# Nanobody variants against toxin Y4kP

The target is the bacterial toxin Y4kP: MSKASLKWLRLALRDLDKIASYIAKDNPTAAQKVVQRIYEVALNLRDYPALGRLGRVPGTRELIISGFPFILVYRVKGRRVEILRVLHGARKWPPDKNNF

The starting nanobody, numbered sequentially along its chain, is: EVQLVESGGRLVRTGGSLRLSCAASGFLTYFMNMGWFRQAPGKEREVVAAINRSGRIITHASFVKGRFTISRDNAKNTVYLQMNSLKPEDTAVYYCAAQLSFLRYGPEDFDYWGQGTQVTVSS

Structure prediction before any mutation:
């Protein structure tokens, strides 16, 4: 039985909404597949919170979403997995020192 | 962008019935769990019922005692609260809320909120 809960932080929700909206302009079906896959992969972190590699930002982990160019940036805080960002693989991470 | 708009709140007599609706918009809402909350004057906002994105997992607060039923129609992207056997204690502003996370139903666990709809139950 999984001990970890899952929480999407506000920036991660904004990332996901931007990804979905961008794709949906041209291909709503593709947007649905992407959101579903990202959501399903994130749910696995409840059972397997250490699945992602140690992240570039200390205290975080990163999990590549197989089949799509997206990365979940997350952290594990006790019994909680927090999704911090959903990044496109070509995007800079971490941002420049003065940008979050 | 996610938006939630409640409707259907009004004045009803004790013992009456009322159906609240929450129209959801924004693509992400198809993947969210939905809930109804209420807040009476001077009280904290409390969960009434929640339903997962598939509609198969439903939770009701213990005070509901079978009187209220949450449901969702994914084709219309709408969530309902059927309220039966209404009591004056049910008088409150009712809020629709959405979460992407699955595990907890406190107000701090929901990411998006509607503006609320007033339900008043008279003696």
């Amino acid at each position: 039985m999984s001990k970890a809960s899952l929480k999407w932080l506000r920036l991660a929700l904004r990332d996901l909404d931007k990804i979905a909206s961008y794709i949906a302009k041209d291909n709503p079906t593709a947007a649905q597949k992407v959101v579903q896959r990202i959501y399903e992969v994130a749910l696995n972190l409840r059972d397997y919170p250490a699945l992602g590699r140690l992240g570039r930002v200390p205290g975080t982990r990163e999990l590549i979403i197989s089949g799509f160019p997206f990365i979940l940036v997350y952290r594990v805080k006790g019994r909680r997995v927090e999704i911090l960002r959903v990044l496109h693989g070509a995007r800079k991470w971490p941002p420049d020192k003065n940008n979050f | 962008e996610v938006q939630l708009v409640e409707s259907g709140g009004r004045l009803v007599r004790t013992g009456g019935s009322l159906r609240l609706s929450c129209a959801a918009s924004g693509f992400l809402t198809y993947f969210m769990n939905m809930g109804w909350f209420r807040q009476a004057p001077g009280k904290e906002r409390e969960v009434v019922a929640a339903i997962n994105r598939s509609g198969r997992i439903i939770t009701h607060a213990s005070f509901v005692k079978g009187r209220f039923t949450i449901s969702r129609d994914n084709a219309k992207n709408t969530v309902y609260l059927q309220m039966n056997s209404l009591k004056p204690e049910d008088t409150a502003v009712y809020y629709c809320a959405a979460q992407l996370s699955f595990l907890r139903y406190g107000p701090e666990d929901f990411d998006y909120w509607g503006q609320g709809t007033q339900v008043t139950v008279s003696s």

All structures and outcomes described here are computed predictions, not laboratory measurements.

## Round 1: Leu28His + Arg53Leu + Ser101Thr

In the binder, Leu28 (CDR1) touches target Leu16 and Asp17, Arg53 (CDR2) meets target Tyr39, and Ser101 (CDR3) hydrogen-bonds to the backbone of target Leu6. Together, the changes are predicted to weaken binding. The variant cannot be placed reliably, so the cause remains open.

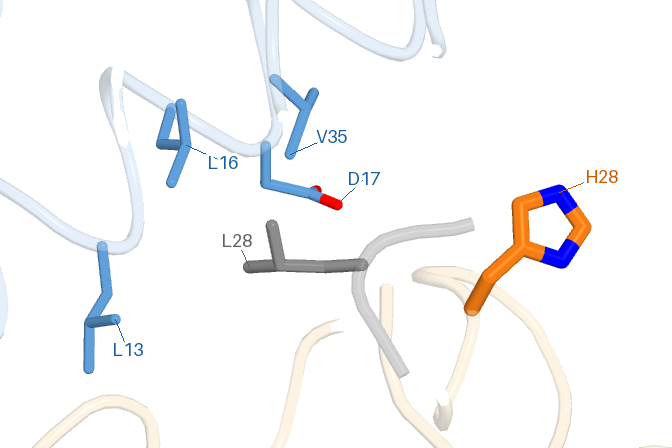
Leu28His is overlaid on the earlier pose, with the old side chain gray, the new one orange, and target residues, including Leu16 and Asp17, blue. Here and below, any dashes link polar atoms that lie close in one sampled model; only those that persist from model to model count as bonds in the text.

## Round 2: Phe27Leu + Phe31Gly + Leu100Phe

In CDR1, Phe27 rests against target Ala20, Ala31 and Gln32, and Phe31 against target Gln32 and Val35. Leu100 in CDR3 contacts target Trp8, Leu13 and Tyr39. Computed binding goes down, with no dependable structure. Removing aromatic surface from CDR1 may contribute.

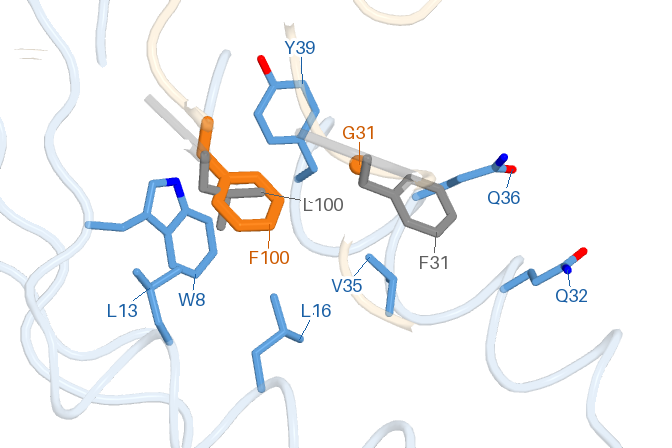
Leu100Phe and Phe31Gly appear with target Trp8, Leu13, Gln32 and Val35.

## Round 3: Phe27Pro + Leu100Phe + Ser101Val

These changes replace the binder's ring beside target Ala20, its leucine beside target Trp8 and its serine bonded to target Leu6. The variant underperforms in silico. Its placement is uncertain, though valine necessarily lacks serine's hydrogen-bonding hydroxyl.

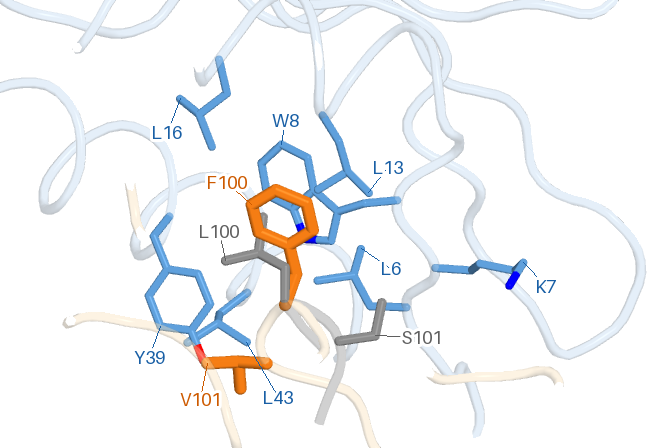
Leu100Phe and Ser101Val are overlaid on the earlier pose near target Leu6, Trp8 and Tyr39.

## Round 4: Asp109Pro

Asp109 in CDR3 has no consistent target contact. With proline, the modelled interaction gets weaker and its geometry is unresolved. Contacts do not explain this, but proline may restrict the loop unfavorably.

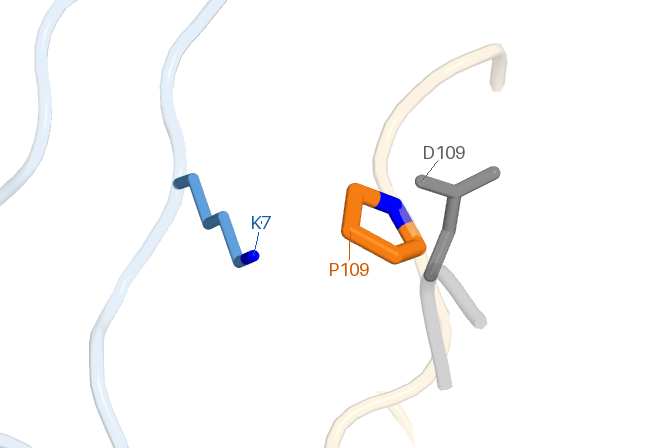
Asp109Pro is shown with target Lys7.

## Round 5: Leu28Thr

Binder Leu28 lies against Leu16 and Asp17 on a target helix. Threonine is predicted to weaken binding, and no reliable arrangement emerges. A shorter, more polar side chain probably covers target Leu16 less well.

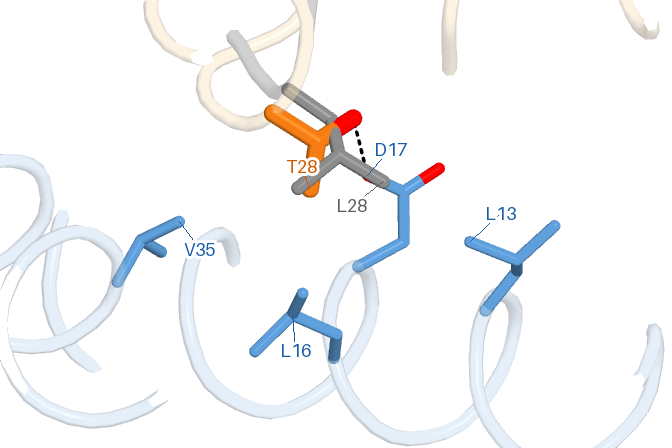
Leu28Thr appears beside target Leu16 and Asp17.

## Round 6: Phe102Val

Phe102 in CDR3 only grazes target Arg46. Computed binding goes up with valine, and this variant replaces the start as the running best. Valine remains marginal to Arg46, while binder Arg53 gains a hydrogen bond to target Gln36. Shedding a poorly engaged ring may let the binder settle better.

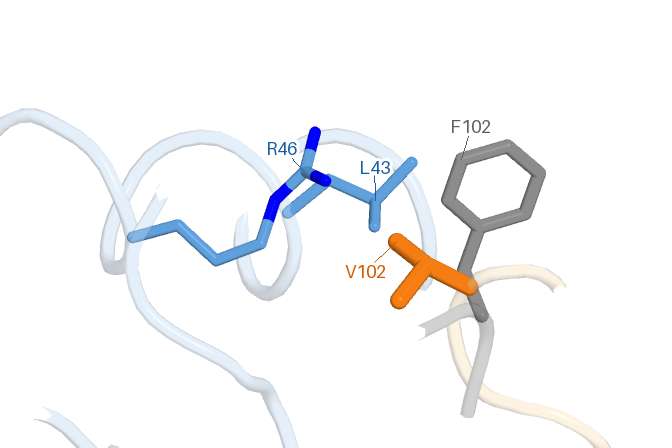
Phe102Val is shown with target Leu43 and Arg46.

## Round 7: Arg53Trp + Ser101Phe + Val102Glu

Binder Arg53 engages target Gln36 and Tyr39, Ser101 bonds to target Leu6, and Val102 brushes target Arg46. The combination underperforms the running best in silico. No trustworthy structure results, but losing the existing hydrogen bonds to bulky rings is a plausible cost.

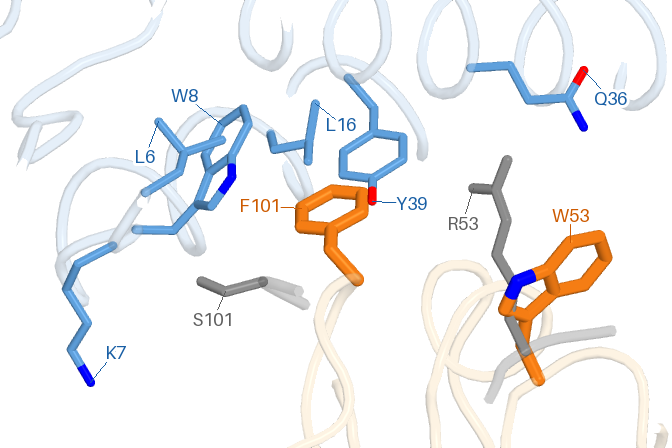
Ser101Phe and Arg53Trp appear with target Leu6, Gln36 and Tyr39.

## Round 8: Leu28Phe + Leu100Phe + Ser101Asp

Binder Leu28 and Leu100 cover target residues including Leu16 and Trp8, while Ser101 bonds to the target backbone. The modelled interaction gets weaker, and the binder's position is uncertain. Added bulk or the new charge could be responsible.

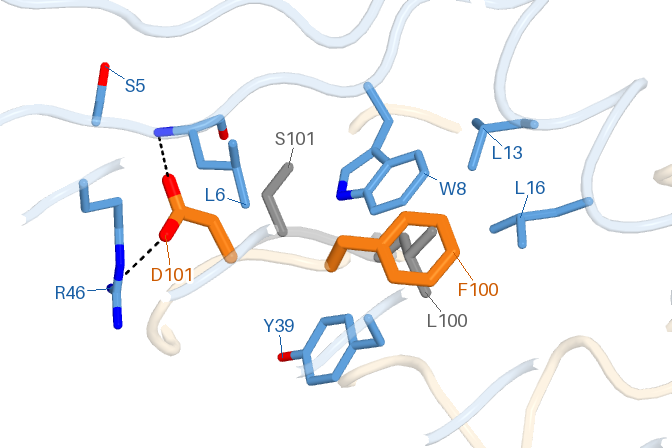
Leu100Phe and Ser101Asp appear with target Leu6, Trp8 and Tyr39.

## Round 9: Leu103Gly

Leu103 in CDR3 makes no persistent target contact. Glycine is predicted to strengthen binding greatly and joins Val102 in the running best.

Gly103 merely skims target Ser5, but its neighbors' contacts shift. Binder Val102 gains a backbone-to-backbone hydrogen bond with target Leu6 and contact with target Leu43, while binder Ser101 moves its bond from the backbone of target Leu6 to that of Trp8. Glycine's flexibility probably lets the loop align with the target strand.

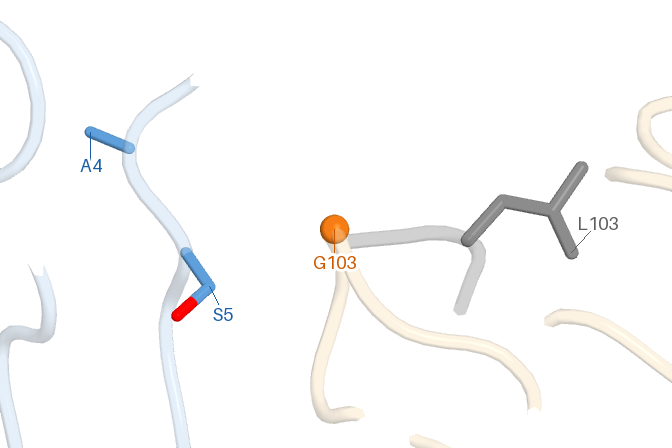
Leu103Gly is shown near target Ala4 and Ser5, with the old binder overlaid on the new pose.

## Round 10: Phe31Tyr + Leu100Phe + Val102Ala

Binder Phe31 touches target Gln32, Val35 and Gln36; Leu100 meets target Trp8, Leu13 and Tyr39; and the Val102 side chain reaches target Leu43 and Arg46. Computed binding goes down sharply.

Tyr31 hydrogen-bonds to the backbone of target Gln32, Phe100 additionally reaches target Leu16, and Ser101 gains contact with target Lys7. Ala102 keeps only its backbone bond. The larger side chains may fit poorly despite the added contacts, although their effects are not separated here.

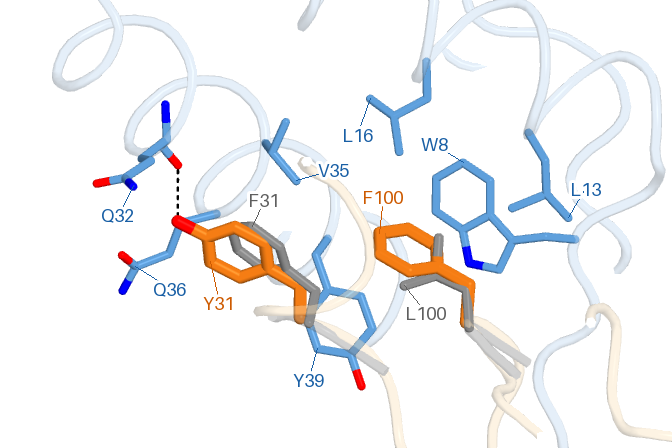
Leu100Phe and Phe31Tyr appear with target Trp8, Leu16, Gln32 and Tyr39.

## Round 11: Tyr30Arg + Asn52Asp + Arg104Gly

Tyr30 (CDR1) and Asn52 (CDR2) lack stable target contacts, and Arg104 (CDR3) just reaches target Ser5. The variant outperforms the running best in silico, so all three changes carry forward.

Arg30 grazes target Gln32, while Asp52 and Gly104 have no lasting target partner. Elsewhere, the backbone of binder Glu1 bonds to target Asp17, Phe27 reaches target Ala24, Ser101 meets target Lys7, and Val102 leaves target Arg46. The benefit seems indirect and cannot be assigned to one change.

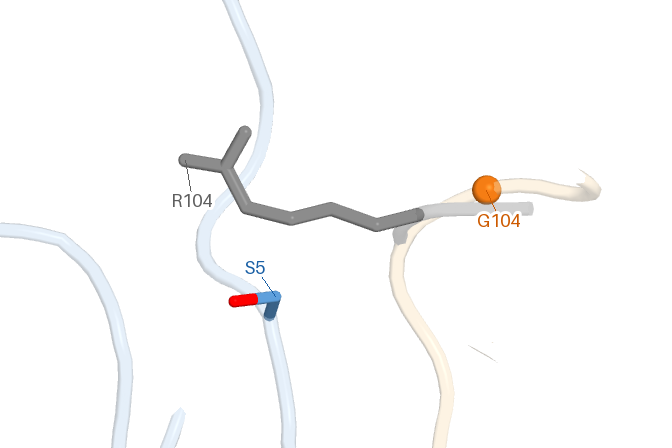
Arg104Gly is shown with target Ser5.

## Round 12: Phe27Ile + Leu100Val + Asp111Ile

Binder Phe27 spans target Ala20, Ala24, Ala31, Gln32 and Val35, and Leu100 sits against target Trp8, Leu13 and Tyr39. Asp111 in CDR3 forms a salt bridge with target Lys7, bonds through its backbone to target Arg10 and touches target Leu13. The modelled interaction gets much weaker.

Val100 retains leucine's partners, but Ile27 keeps only target Ala20 and Ile111 only target Leu13. The lost ring coverage and charge pairing are likely contributors.

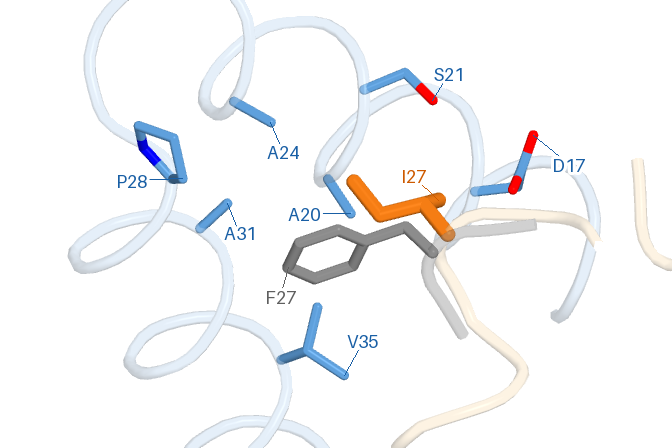
Phe27Ile appears with target Ala20, Ala24, Ala31 and Val35.

## Round 13: Leu100Tyr

Binder Leu100 occupies the hydrophobic patch of target Trp8, Leu13 and Tyr39. Tyrosine is predicted to weaken binding. It additionally reaches target Leu16, but binder Phe31 loses target Gln36, and binder Glu108 loses its backbone bond to target Lys7. Accommodating the ring may displace other parts of the interface.

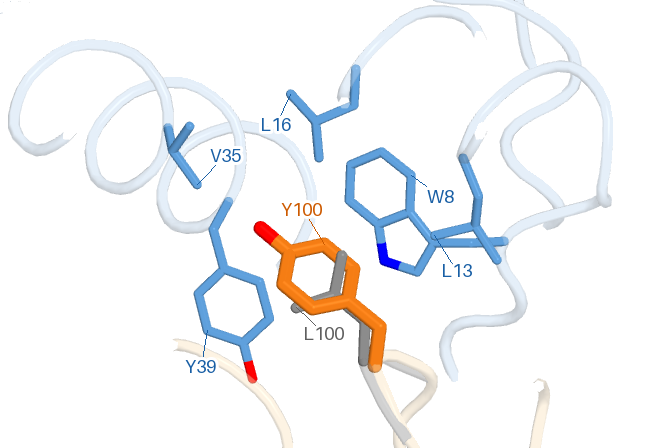
Leu100Tyr is shown among target Trp8, Leu13, Leu16 and Tyr39.

## Round 14: Ser101Trp

Binder Ser101 touches target Lys7 and hydrogen-bonds to the backbone of target Trp8. With tryptophan, computed binding falls steeply. The ring instead meets target Leu6, Leu43 and Arg46, and binder Val102 loses its backbone bond. Disrupted strand pairing probably outweighs both the new packing and the separation of binder Glu1 from the like-charged target Asp17.

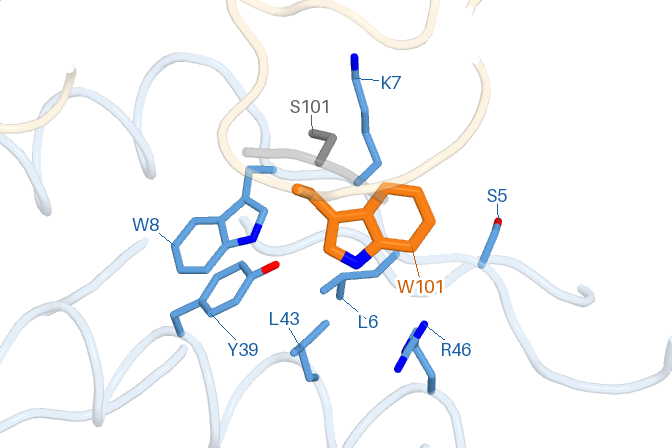
Ser101Trp appears with target Leu6, Trp8, Leu43 and Arg46.

## Round 15: Val102Ala

Binder Val102 pairs with the backbone of target Leu6 and touches target Leu43. Alanine leaves computed binding essentially unchanged, and the running best keeps valine. The backbone bond survives without the Leu43 contact, suggesting that the main chain matters more here.

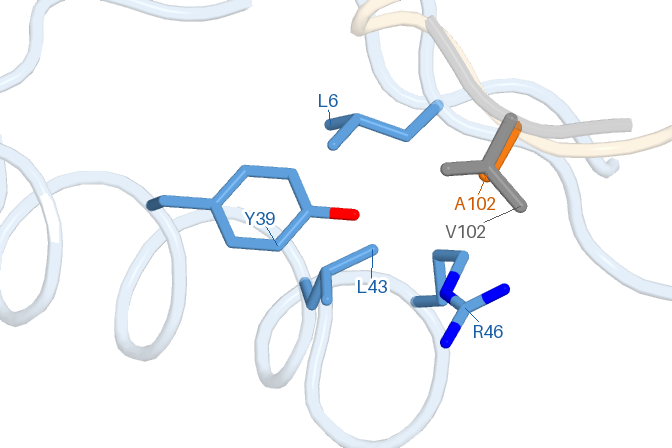
Val102Ala is shown with target Leu6 and Leu43.

## Round 16: Phe27Ile + Phe31Lys + Leu100Ile

Binder Phe27 covers the target's alanine-rich patch, Phe31 meets target Gln32, Val35 and Gln36, and Leu100 contacts target Trp8, Leu13 and Tyr39. The variant underperforms by a wide margin in silico. Ile27 retains only target Ala20, Lys31 only target Gln36, now with a hydrogen bond, and Ile100 loses target Leu13. The combined loss of nonpolar contact is the likely cause.

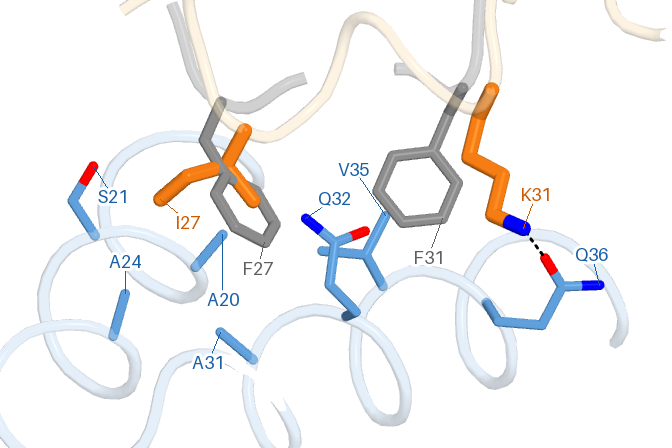
Phe27Ile and Phe31Lys appear with target Ala20, Gln32, Val35 and Gln36.

## Round 17: Leu100Glu

Binder Leu100 nestles among target Trp8, Leu13 and Tyr39. Glutamate makes the modelled interaction far weaker. No reliable structure is available, but burying a charge in this hydrophobic patch would be expected to cost binding.

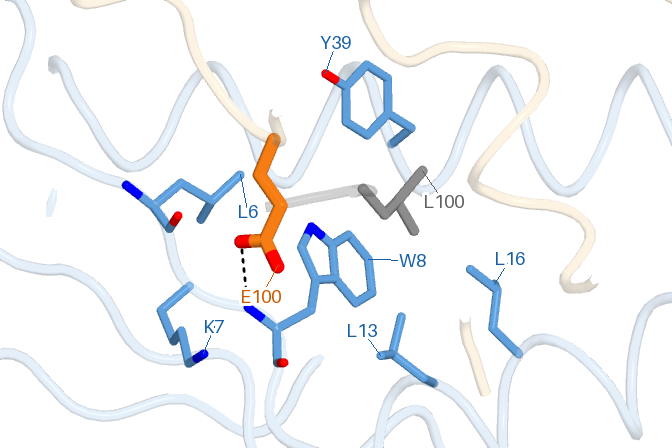
Leu100Glu is shown with target Trp8, Leu13 and Tyr39.

## Round 18: Phe31Tyr

Binder Phe31 lies along target Gln32, Val35 and Gln36. Adding a hydroxyl is predicted to weaken binding. Tyr31 keeps the latter two contacts but trades packing against Gln32 for a hydrogen bond to its backbone, which may not repay the cost of stripping water from the hydroxyl.

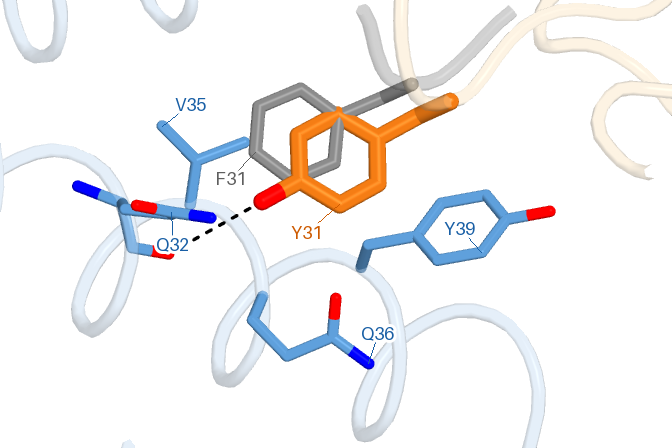
Phe31Tyr appears beside target Gln32, Val35 and Gln36.

## Tyr30Arg + Asn52Asp + Phe102Val + Leu103Gly + Arg104Gly

The best design overall combines the changes of rounds 6, 9 and 11 and far outperforms the start in silico, with a confidently predicted interface.

Its sequence is: EVQLVESGGRLVRTGGSLRLSCAASGFLTRFMNMGWFRQAPGKEREVVAAIDRSGRIITHASFVKGRFTISRDNAKNTVYLQMNSLKPEDTAVYYCAAQLSVGGYGPEDFDYWGQGTQVTVSS

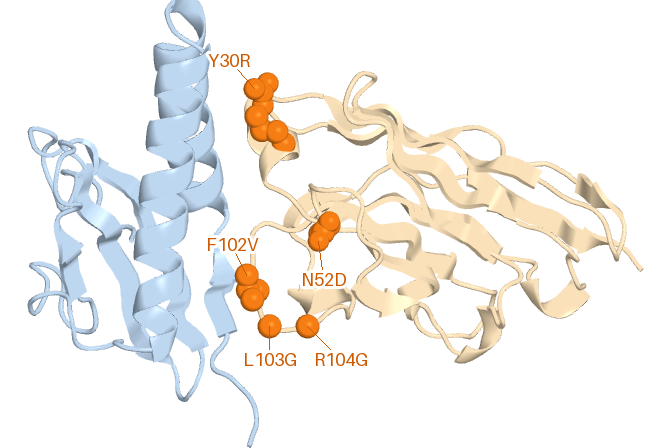
The whole complex shows the target in pale blue, the binder in pale orange and the side chains that differ from the start as orange spheres.

## What the target wants from a binder

Against the target's helices, the predictions favor nonpolar CDR1 side chains: Phe27 over the alanine-rich patch, Leu28 against target Leu16, and Phe31 along target Gln32, Val35 and Gln36. In CDR3, Leu100 suits the patch of target Trp8, Leu13 and Tyr39. Single changes support Leu28, Phe31 and Leu100, whereas the case for Phe27 rests on contacts and combined changes.

Along the target strand, the predictions favor a compact, flexible CDR3 that can hydrogen-bond to the backbone, with serine at 101, valine or alanine at 102, and glycine at 103. Polar contacts complete the modelled interface, though none is tested alone: binder Arg53 with target Gln36, and binder Asp111 and the Glu108 backbone with target Lys7.

The predictions disfavor glutamate or an aromatic ring at binder position 100, bulk at 101, added polarity at 28 or 31, and proline at 109. Extra contacts from a larger residue need not raise computed binding, whereas trimming a poorly engaged side chain can help its neighbors fit.